# Substitutions in an antibody Fv against a DUF2489 domain-containing protein

The target is a DUF2489 domain-containing protein from Burkholderiales.

Target sequence: MKKHTTHWEYVRSVRQQVVSTAQAMLDGRLSFLIGSRQLAGLRHETDITDDDADFLIFVAIDSETDAFPLGSVREHWDQRALAKLEPKIKEAEFWASTVGADACRSLIARFAE

Starting Fv, numbered sequentially along each chain: VH: QVQLVQSGAEVKKPGSSVKVSCKASGGTSSYVEISWVRQAPGQGLEWMGWIILKLNIKNYAQKFQGRVIITADESSNTAYMELNSLKSEDTAVYYCAKTPSRFLRRRRSGSDEPEEIWGQGTMVTVSS VL: DIVLTQTPLSLPVSLGDQASISCRSSQSLLDSDGNNYLHWYLQKPGQSPKLLIYKASNRASGVPDRFSGSGSGTDFTLKISRVEAEDLGVYFCSQSLFFSYYTFGAGTKLELK

The two are predicted to dock like this:
Amino acid sequence: MKKHTTHWEYVRSVRQQVVSTAQAMLDGRLSFLIGSRQLAGLRHETDITDDDADFLIFVAIDSETDAFPLGSVREHWDQRALAKLEPKIKEAEFWASTVGADACRSLIARFAE
Amino acid sequence: QVQLVQSGAEVKKPGSSVKVSCKASGGTSSYVEISWVRQAPGQGLEWMGWIILKLNIKNYAQKFQGRVIITADESSNTAYMELNSLKSEDTAVYYCAKTPSRFLRRRRSGSDEPEEIWGQGTMVTVSS
Amino acid sequence: DIVLTQTPLSLPVSLGDQASISCRSSQSLLDSDGNNYLHWYLQKPGQSPKLLIYKASNRASGVPDRFSGSGSGTDFTLKISRVEAEDLGVYFCSQSLFFSYYTFGAGTKLELK
Repeated sequence: MKKHTTHWEYVRSVRQQVVSTAQAMLDGRLSFLIGSRQLAGLRHETDITDDDADFLIFVAIDSETDAFPLGSVREHWDQRALAKLEPKIKEAEFWASTVGADACRSLIARFAE
Repeated sequence: QVQLVQSGAEVKKPGSSVKVSCKASGGTSSYVEISWVRQAPGQGLEWMGWIILKLNIKNYAQKFQGRVIITADESSNTAYMELNSLKSEDTAVYYCAKTPSRFLRRRRSGSDEPEEIWGQGTMVTVSS
Repeated sequence: DIVLTQTPLSLPVSLGDQASISCRSSQSLLDSDGNNYLHWYLQKPGQSPKLLIYKASNRASGVPDRFSGSGSGTDFTLKISRVEAEDLGVYFCSQSLFFSYYTFGAGTKLELK
């Protein structure tokens, strides 16, 4: 694992991770549900206010969708129960992409170096 | 103490629209999440949609998609619900409510459970 | 959608009786955070609904301890240990598990015999 030599090098690396995550979401390479959860978690490490409007969009998306099983956690769910949720997960994915796309573009522009 | 105060009762003709206001007072956070719920006479409660006021993030129940418009005036902490193409079946009491929300929990790493507060209700009667 | 089925729809009581109201969900309301997103409300005649119990078993502020909620997953119960006149009205269960939409049970009218 790569170590950072200064606080600002760490912040810069996290901001780059935000940019790559947001770009992956826009490109369809990363789910907006998974990506929103990641962006909400990274916000505390970017040396930015807790009330940042762009990050708060992803906090809201994550909050509204955090009950859905995503990624490896799906392996621990009953598969019939999971199948009942899939239409709702797809609906939530579309909603999240509609709500979050502009904030993705804003974060990319703000953190590009 | 947060309060939700709604606009007064309305009588409407079929085919018209109604716009109900819900003002949040009491100096709370501008990130208030407001749900709209209706109750036809003698019937249960029916969720219509919600909005996060300052972020203008909203979603609607599928039944009302295309007929309901939920908006906010950030400067006055007021949410609005407009229901179009009214029918007699839309006769109901319309409530706004600040309900338990996952958003407030995550926004501040918060330890507080948000209080749930309901507006007083707005009777909308649709008759010819 | 998640369907909530309340029983009974009408519950005649005498003051001082114990009352029990059931709410059954068409799918589990237990989230990975360990909470059941099932809530109970009382609506007195001419009033807005009021929250009594949130997340299955937690009493809202100012709610007397004669009210208790229990259950997990799909089966939930609201109990009133000794009914008082102020407890009369219609009791609703609701859920808020996914996507912040609420569904409600049909209600149980608690009324004097």

All structures and binding outcomes here are computed predictions, not experimental measurements.

## The CDR3 loops at the target's D66–F68 loop

Trial 1 makes light-chain F98->Y in CDR-L3, and predicted binding is essentially unchanged. Either ring rests against target A67, F68 and L85, so the added hydroxyl seems to be accommodated without finding a partner. Elsewhere, heavy-chain R105 loses its salt bridge to target D66, as does heavy-chain R106 to target D62. The starting design remains the running best.

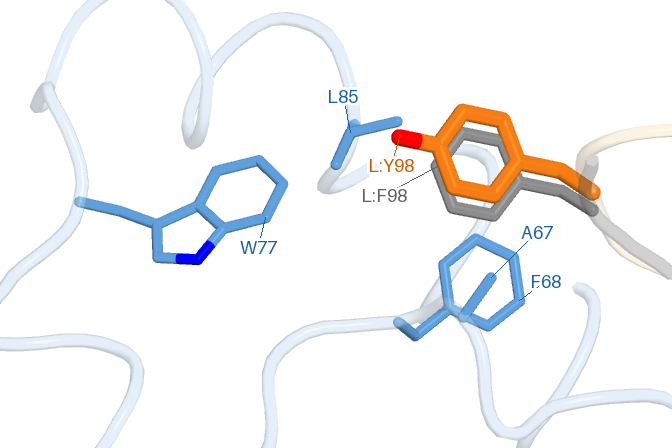
Light-chain F98->Y, with the old side chain in gray, the new one in orange, and target A67, F68, W77 and L85 in blue. The close-ups each come from a single predicted structure, whose polar contacts are dashed; the text follows the consensus of the predictions, so the two can differ.

In trial 2, heavy-chain R106->T in CDR-H3 is expected neither to help nor to hurt. The arginine forms salt bridges with target D62 and D66, whereas the short, neutral threonine makes no lasting contact. The bridge from heavy-chain R105 to target D66 goes too. These ion pairs may be worth little, as often happens when water competes for the charges. The substitution is not kept.

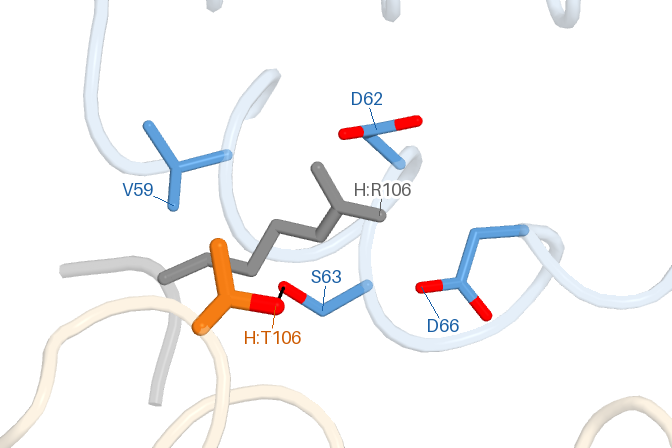
Heavy-chain R106->T beside target V59, D62, S63 and D66.

Trial 3, heavy-chain R102->Y in the same loop, gives a large predicted loss. This arginine lies against target S63 and pairs with target D66; with tyrosine, the Fv cannot be placed reliably on the target. A stiff, neutral ring probably cannot reproduce the arginine's reach and charge. Arginines that share an acidic partner can evidently differ greatly in importance, and heavy-chain R102 stays.

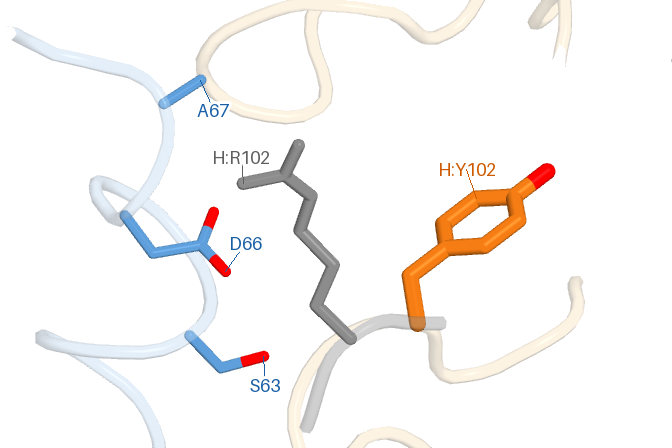
Heavy-chain R102->Y with target S63, D66 and A67.

## The heavy chain along the target's L56–E64 helix

Trial 4 combines heavy-chain Y31->F/R106->N and is predicted to destabilize the complex severely. In the running best, the CDR-H1 tyrosine touches target L56 and the CDR-H3 arginine pairs with target D62 and D66. The variant gives up a hydroxyl and a charge, and its binding orientation is too uncertain to interpret. Since threonine is tolerated at heavy-chain 106, the old contacts do not explain so large a loss, and neither substitution can be singled out. Both are dropped.

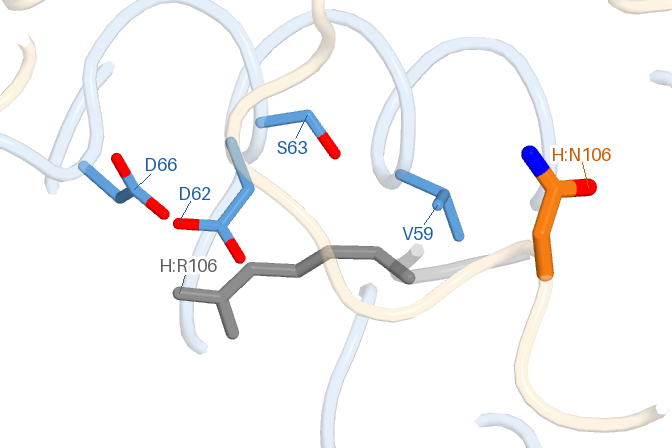
Heavy-chain R106->N, overlaid on the earlier design's pose, near target V59, D62, S63 and D66.

For trial 5, heavy-chain L55->W/F103->P, the predicted effect is strongly negative. The CDR-H2 leucine covers target L56 and I57, and the CDR-H3 phenylalanine covers target V59 and A60, together a hydrophobic stretch of helix. No dependable arrangement emerges for the variant. Tryptophan may be too bulky, or proline may distort CDR-H3 while removing its aromatic contact, but the pair cannot separate these possibilities. The running best is unchanged.

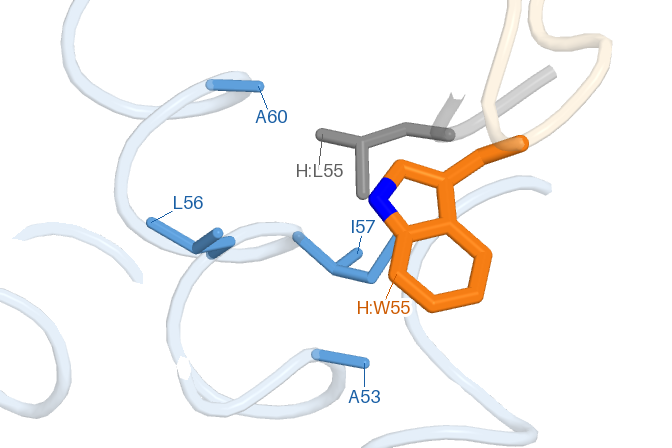
Heavy-chain L55->W, superimposed on the earlier design's pose, with target A53, L56, I57 and A60.

Trial 6 puts heavy-chain W50->Y/I52->Q into CDR-H2, which is expected to hurt binding badly. The tryptophan lies against target E64 and W95, while the isoleucine only grazes target A60. The variant has no well-defined pose from which to read new contacts. A smaller ring and a polar amide could both loosen the nonpolar packing here, though their shares are unknown. Neither is carried forward.

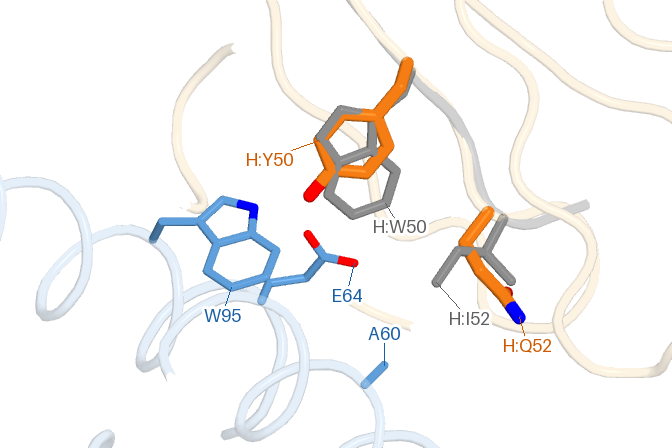
Heavy-chain W50->Y/I52->Q, placed on the earlier design's pose, with target A60, E64 and W95.

Trial 7, heavy-chain E33->K in CDR-H1, gives a large predicted gain. The original glutamate sits close to target E64, acid against acid, and the lysine forms a salt bridge with that same residue. Replacing a repulsion with an attraction is the likely reason for the size of the effect. Elsewhere, heavy-chain R105 loses its bridge to target D66, and light-chain D31 no longer sits close to that acid. This variant becomes the running best.

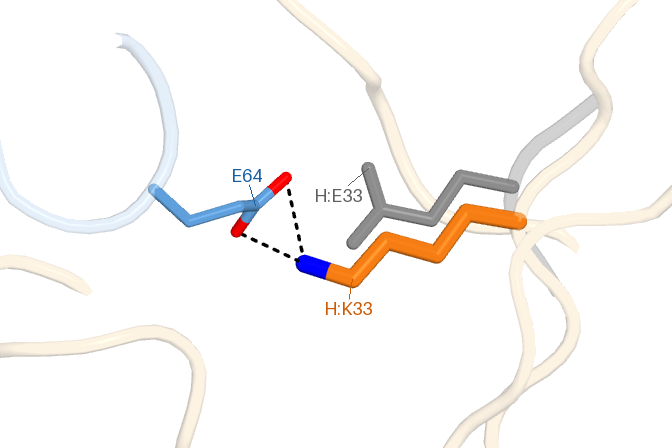
Heavy-chain E33->K and target E64.

## CDR-L3 between target A67 and W95

Trial 8 joins heavy-chain Y31->D/light-chain F99->V, with no appreciable predicted change. The aspartate in CDR-H1 gives up the tyrosine's contact with target L56. In CDR-L3, the phenylalanine spans target T65, F68, A92 and W95, whereas the smaller valine meets only target E64. Heavy-chain L55 also leaves target I57, and light-chain D31 returns to the vicinity of target D66. The contacts do not explain why so much lost packing costs so little. The pair is set aside.

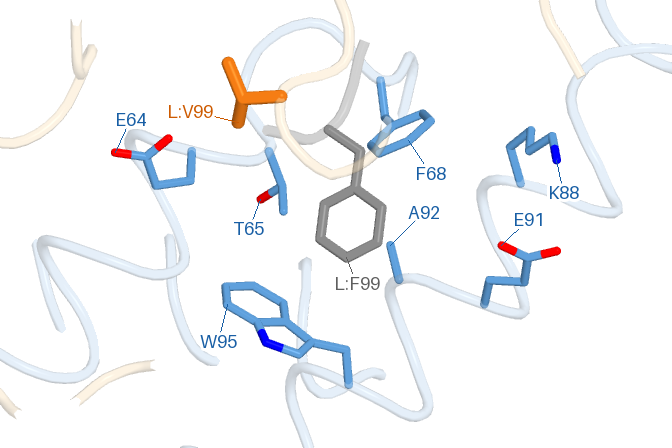
Light-chain F99->V among target E64, T65, F68, A92 and W95.

With light-chain F99->I alone, in trial 9, the predicted effect is neutral. Isoleucine preserves the contacts with target T65, F68 and W95 and loses the one with target A92. A branched aliphatic side chain therefore seems able to cover this patch about as well as a ring. The running best keeps its phenylalanine.

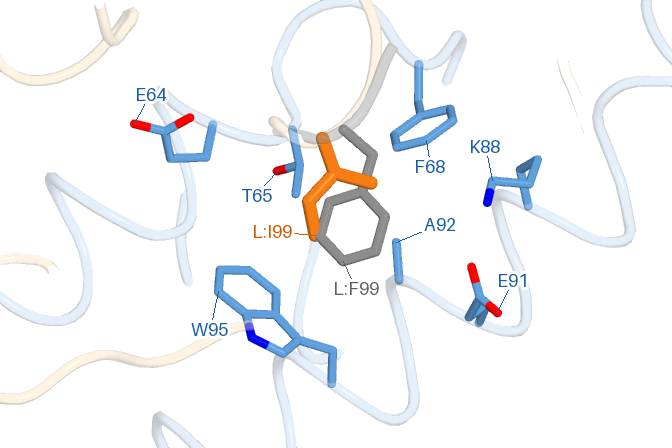
Light-chain F99->I with target T65, F68, A92 and W95 among the surrounding residues.

Trial 10 makes light-chain L97->I, also in CDR-L3, and the complex is predicted to be about as stable as before. Leucine sits against target A67, which isoleucine, branching nearer the backbone, only brushes. Meanwhile light-chain D31 comes against target A67, and light-chain F99 forms a backbone-to-backbone hydrogen bond with target E64. These small shifts may offset one another, and the substitution is not adopted.

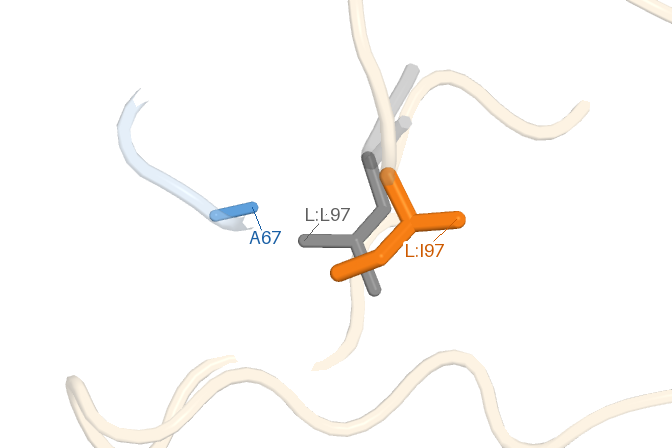
Light-chain L97->I next to target A67.

## Heavy- and light-chain loops around target E64 and W95

In trial 11, heavy-chain K58->T/R107->I is predicted to stabilize the complex. Heavy-chain 58, in CDR-H2, hydrogen-bonds to target W95 through its backbone, and threonine keeps that bond. Heavy-chain R107 in CDR-H3 pairs with target D51 in the starting design but has no persistent partner in the running best; isoleucine lightly touches the hydrophobic target residues L56 and V59.

Nearby, heavy-chain R102 gains packing and a backbone hydrogen bond with target E64, and heavy-chain F103 gains a backbone hydrogen bond to target S63. This suggests that CDR-H3 settles more closely on the helix, although neither substitution can be credited alone. Both join heavy-chain K33 in the new running best.

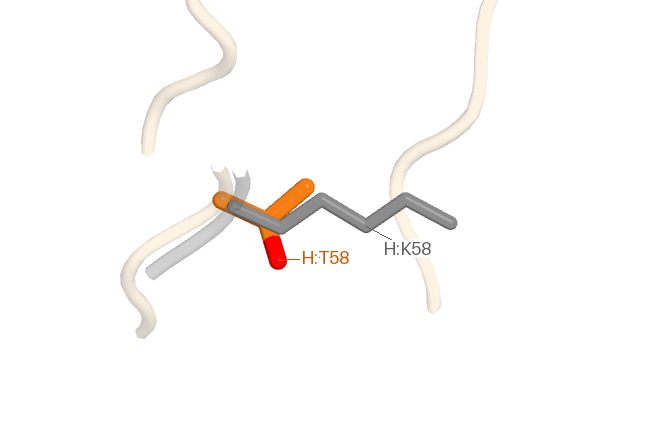
Heavy-chain K58->T, with no target residue near enough to be drawn.

Trial 12 makes light-chain F98->Y on this new background and yields neither a predicted gain nor a loss. As in trial 1, both rings lie against target A67, F68 and L85. The agreement across backgrounds suggests that this patch is indifferent to the hydroxyl. Phenylalanine stays.

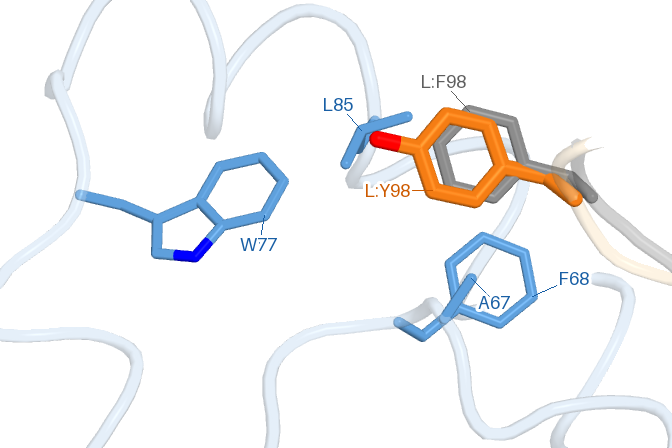
Light-chain F98->Y beside target A67, F68, W77 and L85.

Trial 13, heavy-chain F103->M/light-chain D31->Y, is expected to leave binding much as it is. In CDR-H3, methionine keeps the packing against target L56 and A60 and the backbone bond to target S63, but loses the phenylalanine's contacts with target V59 and E64. In CDR-L1, tyrosine replaces the like-charge approach to target D66 with a hydrogen bond, and lies against target D66 and A67.

The neighbours also adjust: heavy-chain S101 and R102 lose hydrogen bonds to target E64, and the arginine finds the backbone of target S63. Improvement at one site may cancel a cost at the other, or both substitutions may matter little. Neither is kept.

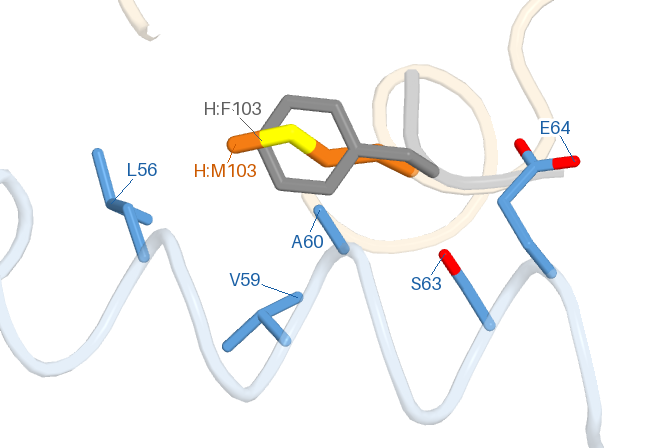
Heavy-chain F103->M with target L56, V59, A60, S63 and E64.

For heavy-chain I52->R in CDR-H2, trial 14, the predicted effect is negligible. The isoleucine now rests against target E64, and arginine turns that contact into a salt bridge. However, heavy-chain S101 and R102 lose their hydrogen bonds to target E64, amid other small rearrangements. Since heavy-chain K33 already pairs with this glutamate, another cation probably adds little, and unlike in trial 7 there is no repulsion to remove. The running best retains isoleucine.

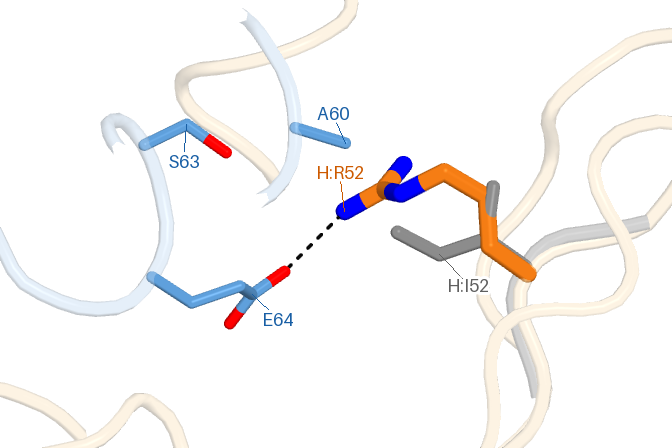
Heavy-chain I52->R near target A60, S63 and E64.

Trial 15 makes light-chain D31->N/F99->L, and predicted stability holds level. The neutral asparagine in CDR-L1 hydrogen-bonds to target D66, where aspartate presents a like charge, and also touches target A67. The leucine in CDR-L3 loses target F68 but keeps target E64, T65, A92 and W95, adding a backbone-to-backbone bond with the glutamate. In CDR-H3, heavy-chain R102 stops packing against target E64, and heavy-chain F103 loses its bond to target S63. As in trial 13, a pair that removes this like charge brings no net benefit, and it is not carried forward.

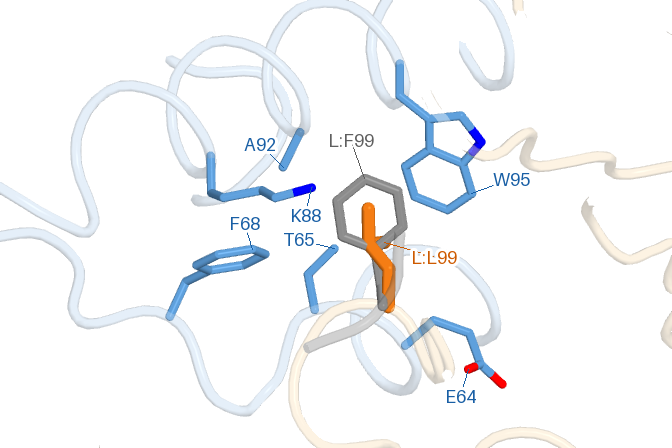
Light-chain F99->L among target E64, T65, F68, K88, A92 and W95.

## The interface as a whole

The overall best is the design from trial 11, carrying heavy-chain E33->K/K58->T/R107->I. It shows a large predicted gain over the start, and its interface is modelled with confidence.

Final Fv: VH: QVQLVQSGAEVKKPGSSVKVSCKASGGTSSYVKISWVRQAPGQGLEWMGWIILKLNITNYAQKFQGRVIITADESSNTAYMELNSLKSEDTAVYYCAKTPSRFLRRIRSGSDEPEEIWGQGTMVTVSS VL: DIVLTQTPLSLPVSLGDQASISCRSSQSLLDSDGNNYLHWYLQKPGQSPKLLIYKASNRASGVPDRFSGSGSGTDFTLKISRVEAEDLGVYFCSQSLFFSYYTFGAGTKLELK

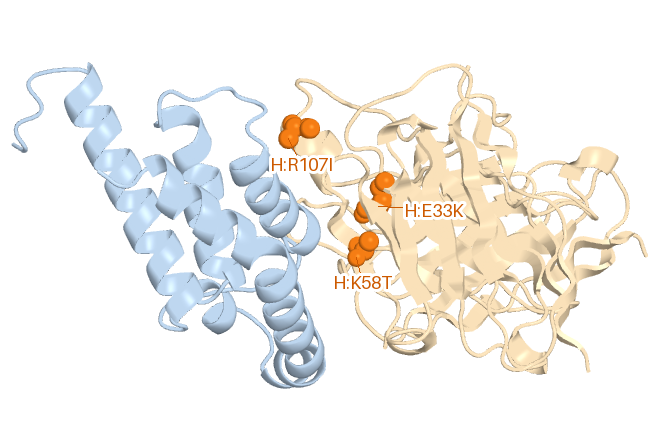
The whole final complex, with the target in pale blue, the binder in pale orange and the side chains that differ from the start as orange spheres.

Above all, the predictions favor well-placed positive charge against the target's acidic stretch: lysine at heavy-chain 33 for target E64, and arginine at heavy-chain 102 for target D66. Further cations seem to offer little, since arginine adds nothing at heavy-chain 52 and can give way to threonine at heavy-chain 106. Threonine at heavy-chain 58 and isoleucine at heavy-chain 107 are favored as a pair over the original basic residues.

Around those charges, the favored design supplies hydrophobic cover. Heavy-chain L55, I57 and F103 meet the target's L56–A60 surface, heavy-chain W50 and I57 meet target W95, and light-chain F98 and F99 cover target F68 and its surroundings. Phenylalanine or tyrosine serves at light-chain 98, and aliphatic side chains are tolerated at light-chain 99.

The predictions argue against an acid at heavy-chain 33, facing target E64, and against tyrosine at heavy-chain 102. They also disfavor heavy-chain Y31->F/R106->N, L55->W/F103->P and W50->Y/I52->Q, though these warnings apply to the pairs and not necessarily to each member.